The target was a bacterial translation initiation factor, or possibly one domain of it. Its site brought together the N-terminal strand, a helical stretch with its adjoining loop, and the C-terminal tail, and the binder was an antibody Fv.

Target sequence: MVLQYERSGRGGKEVTILKGQWLESQEMRYREALLKEMKKALGTGGACEERTVVLQGDRRETAKAWLIKQGFTTN

Starting Fv: VH: QVQLVQSGAEVKKPGASVKVSCKASGYTVTNLLINWVRQAPGQGLEWIGWINPKNGVTKYNEKFKGRVTMTRDTSISTAYMELSRLRSDDTAVYYCATGGPKSDYGMAYWGQGTLVTVSS VL: DIQMTQSPSSLSASVGDRVTITCKASQNIIEELAWFQQKPGKAPKALIYSTTKLLSGVPSRFSGSGSGTDFTLTISSLQPEDFATYYCQQTVSSPYTFGQGTKLEIK

This is the structural model for those sequences.
């Protein structure tokens, strides 16, 4: 999993983008299920965009920790 | 630990097609993202594409679009890469590679390579 | 496409030397850069992913650094078995392009 912080180009809102080859190769329902689990685990909002998962705020550290517990590799 | 074993060397004429196999062991192939990379003699590495064997989703380097097809047979834990309308500059060693399950780094484990020679 | 340019194309060094190889991306690739070692007649061996993360079994004399567009592979004390060609690869955007390679020769 690749996590990228982004602020510019979103009206000043901070987001954390989950992307990567393995995530891109999954079906949309997989990304939607992952988003649902992460929203619950991290207490944040988000959306699926263009074969990515987008979380509200700067969630890089907490999201990486959760993903590693699920058996993913991260940046 | 994933092991990838590829099919043997091939000699082809221009205009033919070649299909290279990559058999995975140590994991069920459906849990892996399989990349294909080639290397012409004395040259560098070139990414061709990947396949997700669970669902058949592929992504190809645009350079090969229209000539490459990646498939799989999950019953024998095997991925395939077929390259059509071969030319002499397709002569290369073709590798499959994977990062293992749930990995976005897709090239930690490599097959031994398959030499494809295209000559008239 | 993101172009990956390695420097130098080749170098000679002695056992025990500190060696650096650089890789420059034509666009920001965050930290999604991998390094590979390839010996003649063999498949590439992955050394590093995400700029700094060593693969299991890779000796600690190998390290990576950089971010954005400029990246470095360092071998802190060159060993005889490090004679090889080294490649970088960006892993952020398809096509996942490689650098042209750096051939490391032992003096």
């Amino acid at each position: 999993m690749v996590l990228q912080y982004e602020r510019s180009g979103r009206g000043g809102k901070e987001v954390t983008i989950l992307k990567g080859q393995w995530l891109e190769s999954q079906e949309m329902r997989y990304r939607e299920a992952l988003l649902k689990e992460m929203k619950k685990a991290l207490g944040t909002g988000g959306a699926c965009e263009e074969r990515t998962v987008v979380l509200q705020g700067d969630r890089r550290e907490t999201a990486k920790a959760w993903l590693i517990k699920q058996g993913f590799t991260t940046n | 630990q994933v092991q990838l074993v590829q099919s043997g060397a091939e000699v082809k004429k221009p205009g033919a097609s070649v299909k290279v196999s990559c058999k995975a062991s140590g994991y069920t192939v459906t849990n892996l993202l399989i990349n294909w990379v080639r290397q012409a003699p004395g040259q560098g590495l070139e990414w061709i594409g990947w396949i997700n064997p669970k669902n058949g989703v592929t992504k190809y380097n645009e350079k090969f679009k229209g000539r490459v097809t990646m498939t799989r047979d999950t019953s024998i834990s095997t991925a395939y890469m077929e390259l059509s309308r071969l030319r002499s500059d397709d002569t290369a060693v073709y590798y499959c590679a994977t990062g293992g399950p749930k990995s976005d780094y897709g090239m930690a484990y490599w097959g031994q390579g398959t030499l494809v020679t295209v000559s008239s | 496409d993101i172009q990956m340019t390695q420097s130098p194309s080749s170098l000679s060094a002695s056992v025990g030397d500190r060696v650096t190889i650089t890789c420059k991306a034509s666009q920001n690739i965050i930290e999604e850069l991998a390094w590979f070692q390839q010996k003649p007649g063999k498949a590439p061996k992955a050394l590093i992913y995400s700029t700094t993360k060593l693969l299991s079994g890779v000796p600690s004399r190998f390290s990576g650094s950089g971010s954005g567009t400029d990246f470095t592979l360092t071998i802190s004390s060159l060993q005889p078995e490090d004679f090889a060609t080294y490649y970088c690869q960006q892993t952020v955007s398809s096509p996942y392009t490689f650098g042209q390679g750096t051939k490391l020769e032992i003096k």

Numbering is sequential along each chain. Binder residues carry VH or VL, and unprefixed residues belong to the target. All structures and binding effects were computed, and none was measured. Each design was built on and compared with the incumbent, the best design up to that point.

## Design 1: VL 31 and 96

VL E31D shortened a glutamate hydrogen-bonded to Asn75, and VL Y96F removed the hydroxyl from a tyrosine resting on Gln21. The pair was predicted to weaken binding greatly. No reliable pose emerged, so neither conservative edit could be singled out.

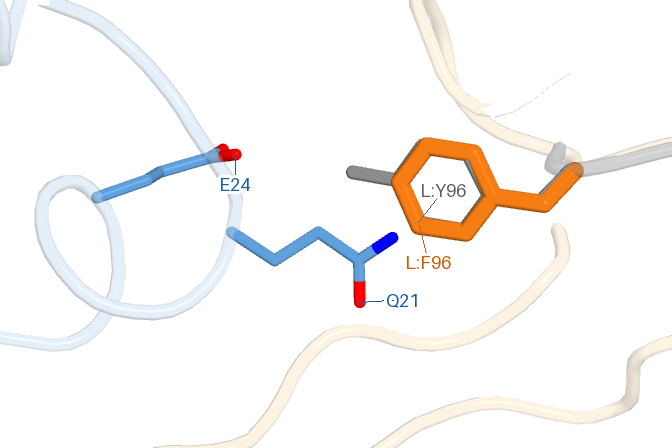
VL Y96F near Gln21 and Glu24, with the variant overlaid on the earlier pose (old side chain gray, new orange, target residues blue). In every panel, a dashed line is a polar contact in that particular model; the text counts only contacts that most of the models share.

## Design 2: VL 32 and 96

VL E32N neutralized a glutamate lying against Val2, while VL Y96D put an acid in place of the ring on Gln21. Predicted binding fell sharply, and the Fv could not be placed with confidence. An acid near Glu24 may have been unwelcome.

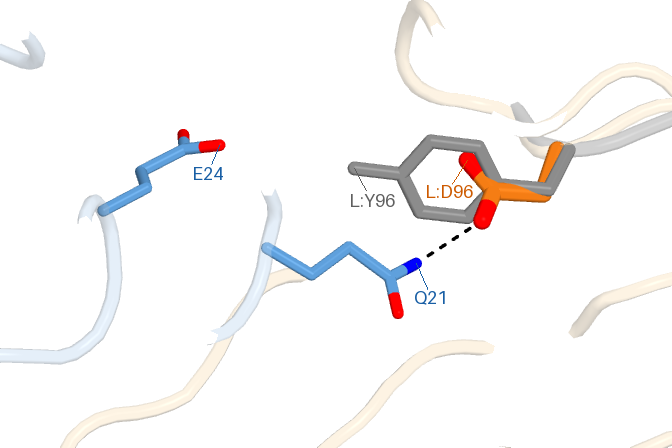
VL Y96D with Gln21 and Glu24.

## Design 3: VH 50 and 52

VH W50H and VH N52H replaced the tryptophan covering Glu24 and Ser25 and the asparagine hydrogen-bonded to Ser25's side chain and backbone. Binding was predicted to weaken greatly. The pose was uncertain, but histidines plausibly matched neither the indole's breadth nor the amide's geometry.

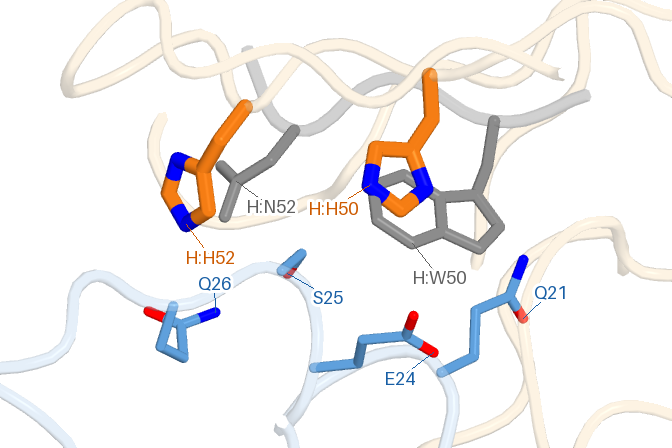
VH W50H and N52H with Gln21, Glu24, Ser25 and Gln26.

## Design 4: VH 50 and VL 92

VH W50N shrank the same tryptophan, and VL V92D replaced a valine grazing Lys19. This was predicted to weaken binding. VL Asp92 formed a salt bridge with Lys19, but VH Asn50 only brushed Gln21; the lost packing probably outweighed the new ion pair.

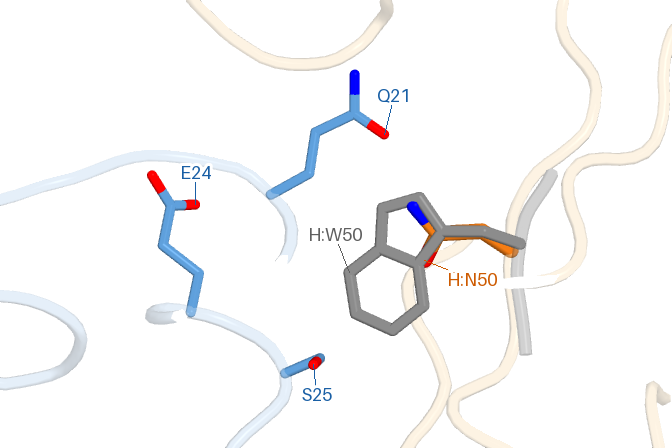
VH W50N with Gln21, Glu24 and Ser25.

## Design 5: VH 33 and VL 96

VH L33Y enlarged a leucine set against Gln21 and Trp22, and VL Y96W enlarged the tyrosine on Gln21. The predicted loss of binding was large. No dependable pose was found, perhaps because the bigger rings crowded Gln21.

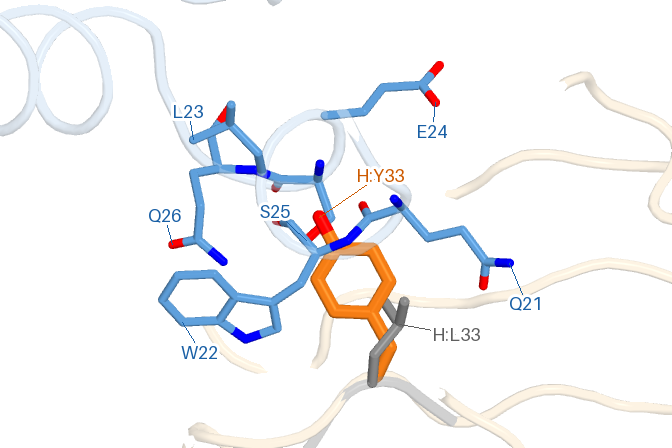
VH L33Y beside target residues Gln21 to Gln26, with the variant overlaid on the earlier pose.

## Design 6: VL 50 and 96

VL S50T added a methyl to the serine against Asn75, and VL Y96K replaced the ring on Gln21 with a flexible cation. The edits were predicted to weaken binding. Both positions kept their partners and VH gained contacts, including VH Val57 with Ser25, so the contacts left the loss unexplained.

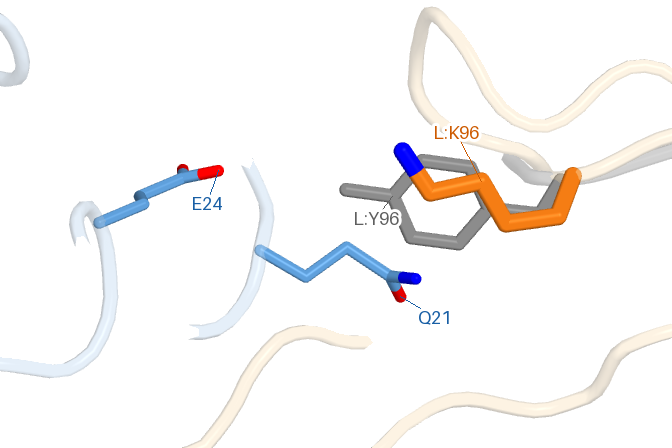
VL Y96K with Gln21 and Glu24.

## Design 7: VH 102 and VL 32

VH K102Y replaced a lysine that lay along Trp22, Gly71 and Phe72 and hydrogen-bonded to Gln70's backbone. VL E32Y replaced the glutamate on Val2. Much weaker binding was predicted, with no trustworthy pose. A rigid ring may have been unable to follow the lysine's path.

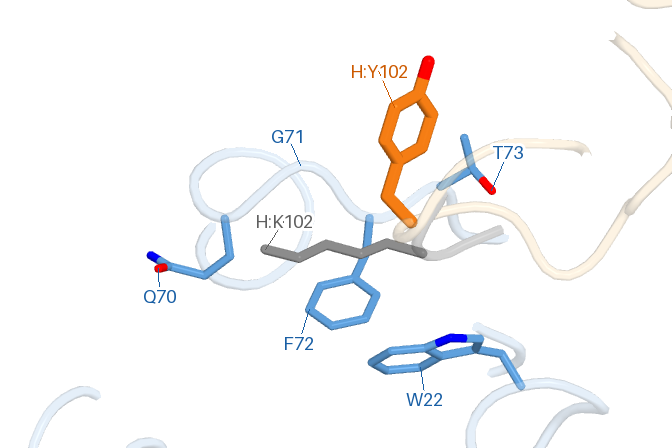
VH K102Y with Trp22 and Gln70 to Thr73.

## Design 8: VH 33 and 106

VH L33V trimmed the leucine on Gln21 and Trp22, and VH G106I added a side chain where glycine had no steady contact. The pair was predicted to strengthen binding and became the incumbent. VH Val33 kept both partners, while Gln21 gained packing from VH Ile106 and VH Trp50 and a hydrogen bond from VH Asn35. VH Asp104 lost its bond to Met1's backbone. Redistributing bulk probably seated Gln21 more snugly.

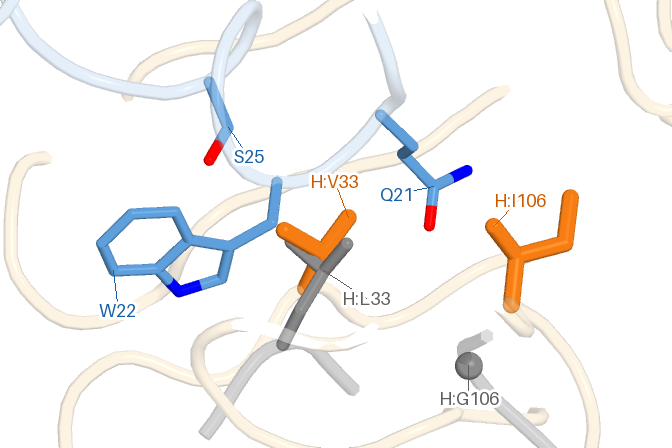
VH L33V and G106I with Gln21, Trp22 and Ser25.

## Design 9: VH 57 and VL 92

VH V57K replaced a valine on Ser25, and VL V92L lengthened the valine grazing Lys19. Binding was predicted to strengthen, and both edits were carried forward. VH Lys57 kept Ser25 and hydrogen-bonded to Glu24's backbone, while VL Leu92 packed against Lys19. The extra reach apparently outweighed having VH Lys57 near Arg31 and VH Lys59 near Arg51.

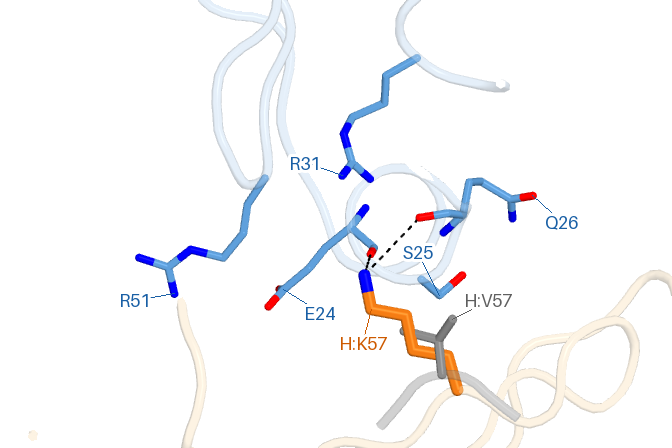
VH V57K with Glu24, Ser25, Gln26, Arg31 and Arg51.

## Design 10: VH 57 and VL 30

VH K57Y replaced that lysine on Glu24 and Ser25, and VL I30T shrank an isoleucine resting on Gln4. The prediction was weaker binding. VH Tyr57 lay against Glu27 instead, and VL Thr30 scarcely reached Gln4. Relieving the repulsion from Arg31 seemingly did not repay the lost hydrogen bond and packing.

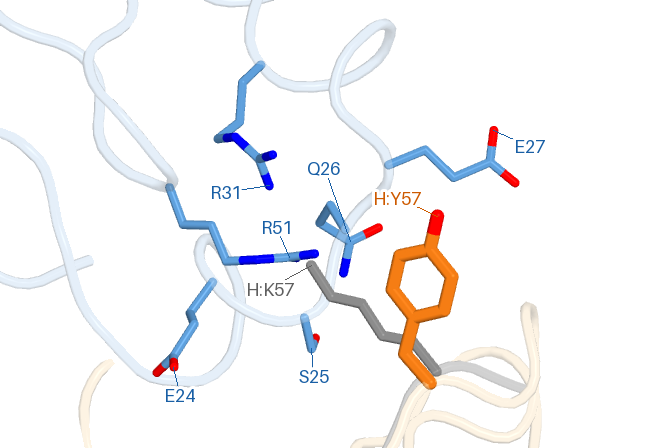
VH K57Y with Glu24 to Glu27, Arg31 and Arg51.

## Design 11: VH 104 and VL 30

VH D104P replaced an aspartate that now touched Thr74 and Asn75 and made a backbone hydrogen bond to Thr73. VL I30T again shrank the side chain on Gln4. Together they were predicted to weaken binding greatly. VH Pro104 packed against Thr73 and Thr74 without the bond, plausibly because proline has no backbone NH, and the Gln4 contact faded again.

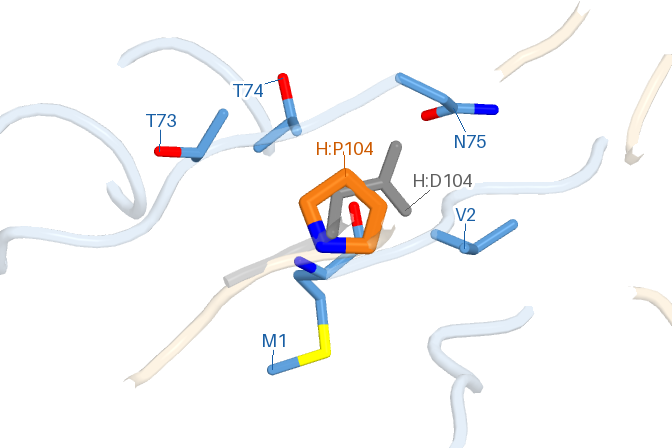
VH D104P with Met1, Val2 and Thr73 to Asn75.

## Design 12: VH 104 and VL 49

VH D104Q lengthened and neutralized that aspartate on the tail, and VL Y49H replaced a framework tyrosine skimming Thr74. Predicted binding dropped steeply. VH Gln104 reached Trp22, Phe72 and Thr73's backbone, while VL His49 made no steady contact. The pose shifted, pulling VH Val33 off Gln21 and Trp22 and VH Asn35 off Gln21, which likely explained the cost.

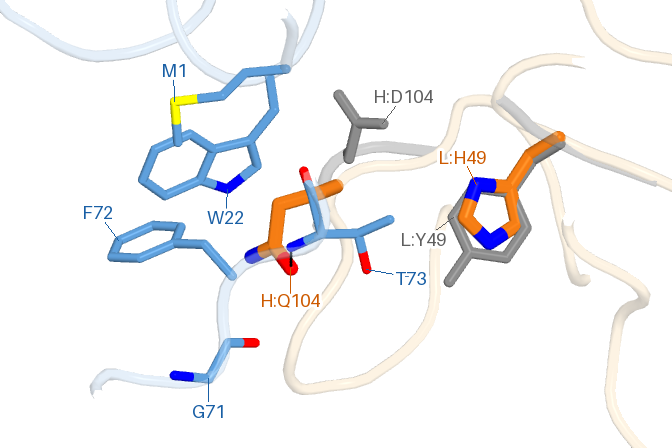
VH D104Q and VL Y49H with Met1, Trp22 and Gly71 to Thr73, the old binder overlaid on the new pose.

## Design 13: VH 33 and 102

VH V33L restored leucine against Gln21 and Trp22. VH K102D replaced the lysine spanning Trp22 and Gln70 to Thr73. A large weakening of binding was predicted. VH Leu33 kept its partners and added Ser25, but VH Asp102 only grazed Thr73, making the short acid the likelier cause.

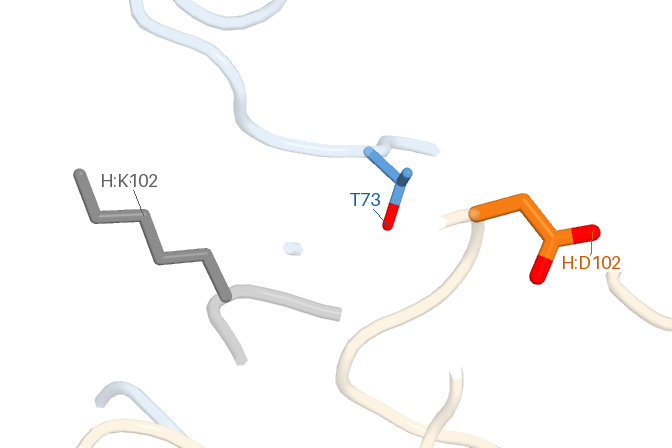
VH K102D with Thr73, the old binder overlaid on the new pose.

## Design 14: VH 105 and VL 50

VH Y105W enlarged a tyrosine on Thr73, and VL S50R lengthened a serine now just brushing Asn75. This design was predicted to weaken binding. VL Arg50 packed on Thr74 and Asn75 and bonded to Thr74's backbone, but VH Trp105 lost steady contact, and VH Lys102 lost Gly71 and its backbone bond to Thr73. The added bulk may have unsettled CDR-H3.

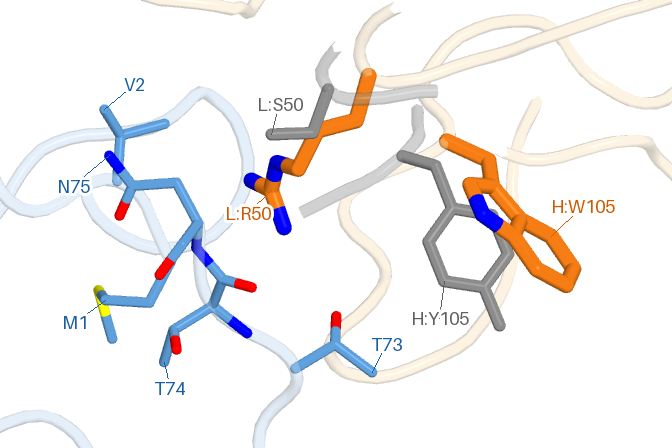
VL S50R and VH Y105W with Met1, Val2 and Thr73 to Asn75.

## Design 15: VH 55 and 102

VH N55M replaced an asparagine bonded to Ser25's backbone, and VH K102V shortened the lysine running from Trp22 to Gln70. Binding was predicted to weaken. VH Val102 kept Trp22 and Phe72 but neither hydrogen bond, and both VH Met55 and VH Asn52 lacked bonds to Ser25's backbone. Hydrophobic contact alone seemed insufficient here.

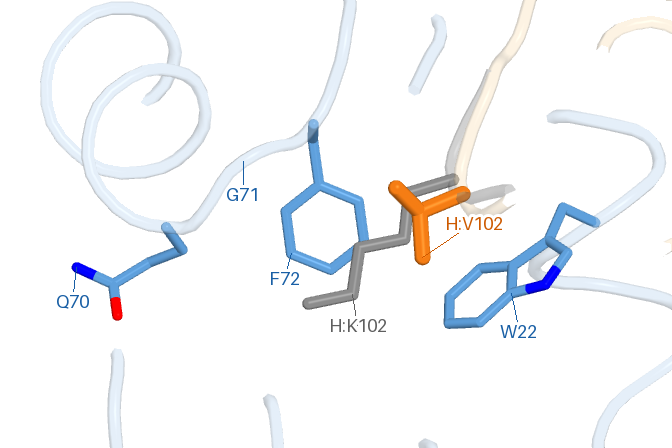
VH K102V with Trp22, Gln70, Gly71 and Phe72.

## Design 16: VH 104 and VL 92

VH D104N swapped the aspartate on Thr73 to Asn75 for its amide, and VL L92Y replaced the leucine on Lys19. The pair was predicted to strengthen binding and became the incumbent. VH Asn104 packed on Met1 and Thr74, kept the backbone bond to Thr73 and added another, while VH Ser103 also bonded to Thr73. VL Tyr92 packed against and hydrogen-bonded to Gln4. Asparagine perhaps supplied a donor without glutamine's extra length, though either edit could have driven the gain.

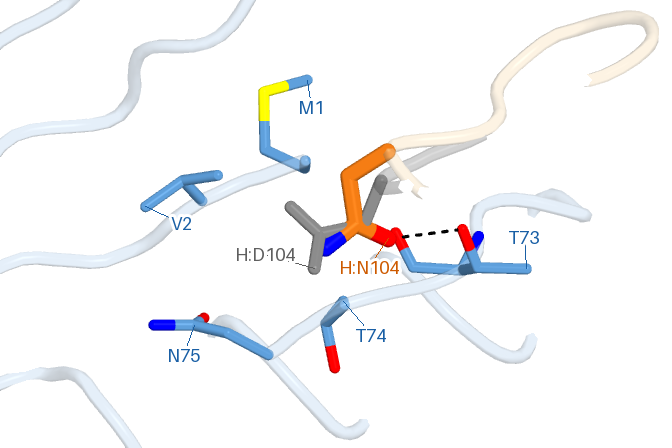
VH D104N with Met1, Val2 and Thr73 to Asn75.

## Design 17: VH 105 and VL 92

VH Y105N and VL Y92N replaced the tyrosines on Thr73 and Gln4, respectively. Predicted binding was essentially unchanged, and the incumbent stayed. VH Asn105 barely met Thr73, and the newly gained bonds to it disappeared, while VL Asn92 bonded to Lys19. That bond may have compensated, or the lost contacts may have mattered little.

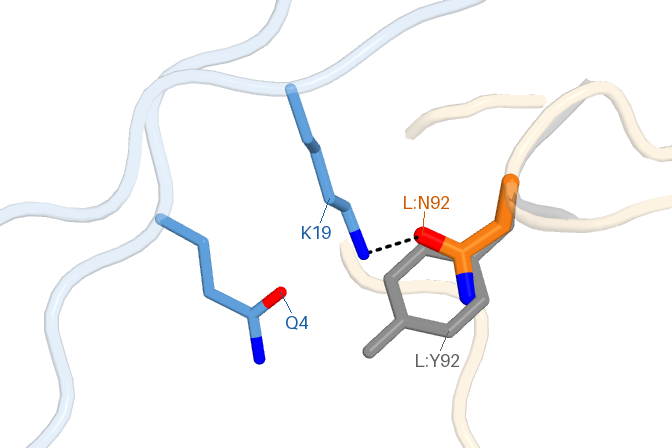
VL Y92N with Gln4 and Lys19.

## What the predictions favored

Design 16 was the best overall, carrying VH L33V, V57K, D104N and G106I and VL V92Y. It had a confidently modelled interface and was predicted to bind far more strongly than the starting Fv.

Final Fv: VH: QVQLVQSGAEVKKPGASVKVSCKASGYTVTNLVINWVRQAPGQGLEWIGWINPKNGKTKYNEKFKGRVTMTRDTSISTAYMELSRLRSDDTAVYYCATGGPKSNYIMAYWGQGTLVTVSS VL: DIQMTQSPSSLSASVGDRVTITCKASQNIIEELAWFQQKPGKAPKALIYSTTKLLSGVPSRFSGSGSGTDFTLTISSLQPEDFATYYCQQTYSSPYTFGQGTKLEIK

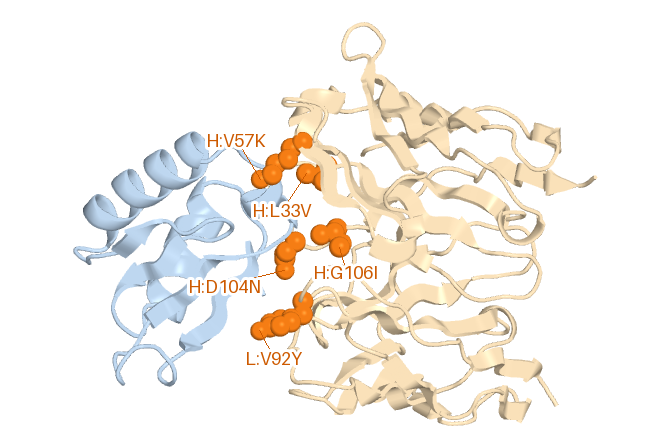
The final complex, with the target pale blue, the binder pale orange and side chains that differ from the start as orange spheres.

Edits always came in pairs, so single-position preferences remained inferences. Around Gln21 and Trp22, the predictions favored compact aliphatic side chains at VH 33 and 106, with VH Asn35 as a polar partner. Glu24 and Ser25 suited a broad ring at VH 50, amides at VH 52 and 55, and lysines at VH 57 and 59, the latter salt-bridged to Glu24.

Toward the C-terminus, they favored lysine at VH 102, long enough to cover Trp22 and Phe72 and bond to Gln70, and a short polar residue at VH 104 beside Thr73. VL Ile30 supplied packing on Gln4, while VL 92 and VH 105 appeared more permissive.

Replacing VH Trp50, VH Lys102 or VL Tyr96 accompanied weaker predicted binding every time. The predictions also argued against proline or glutamine at VH 104, larger rings crowding Gln21, and gaining a peripheral contact at the expense of these anchors.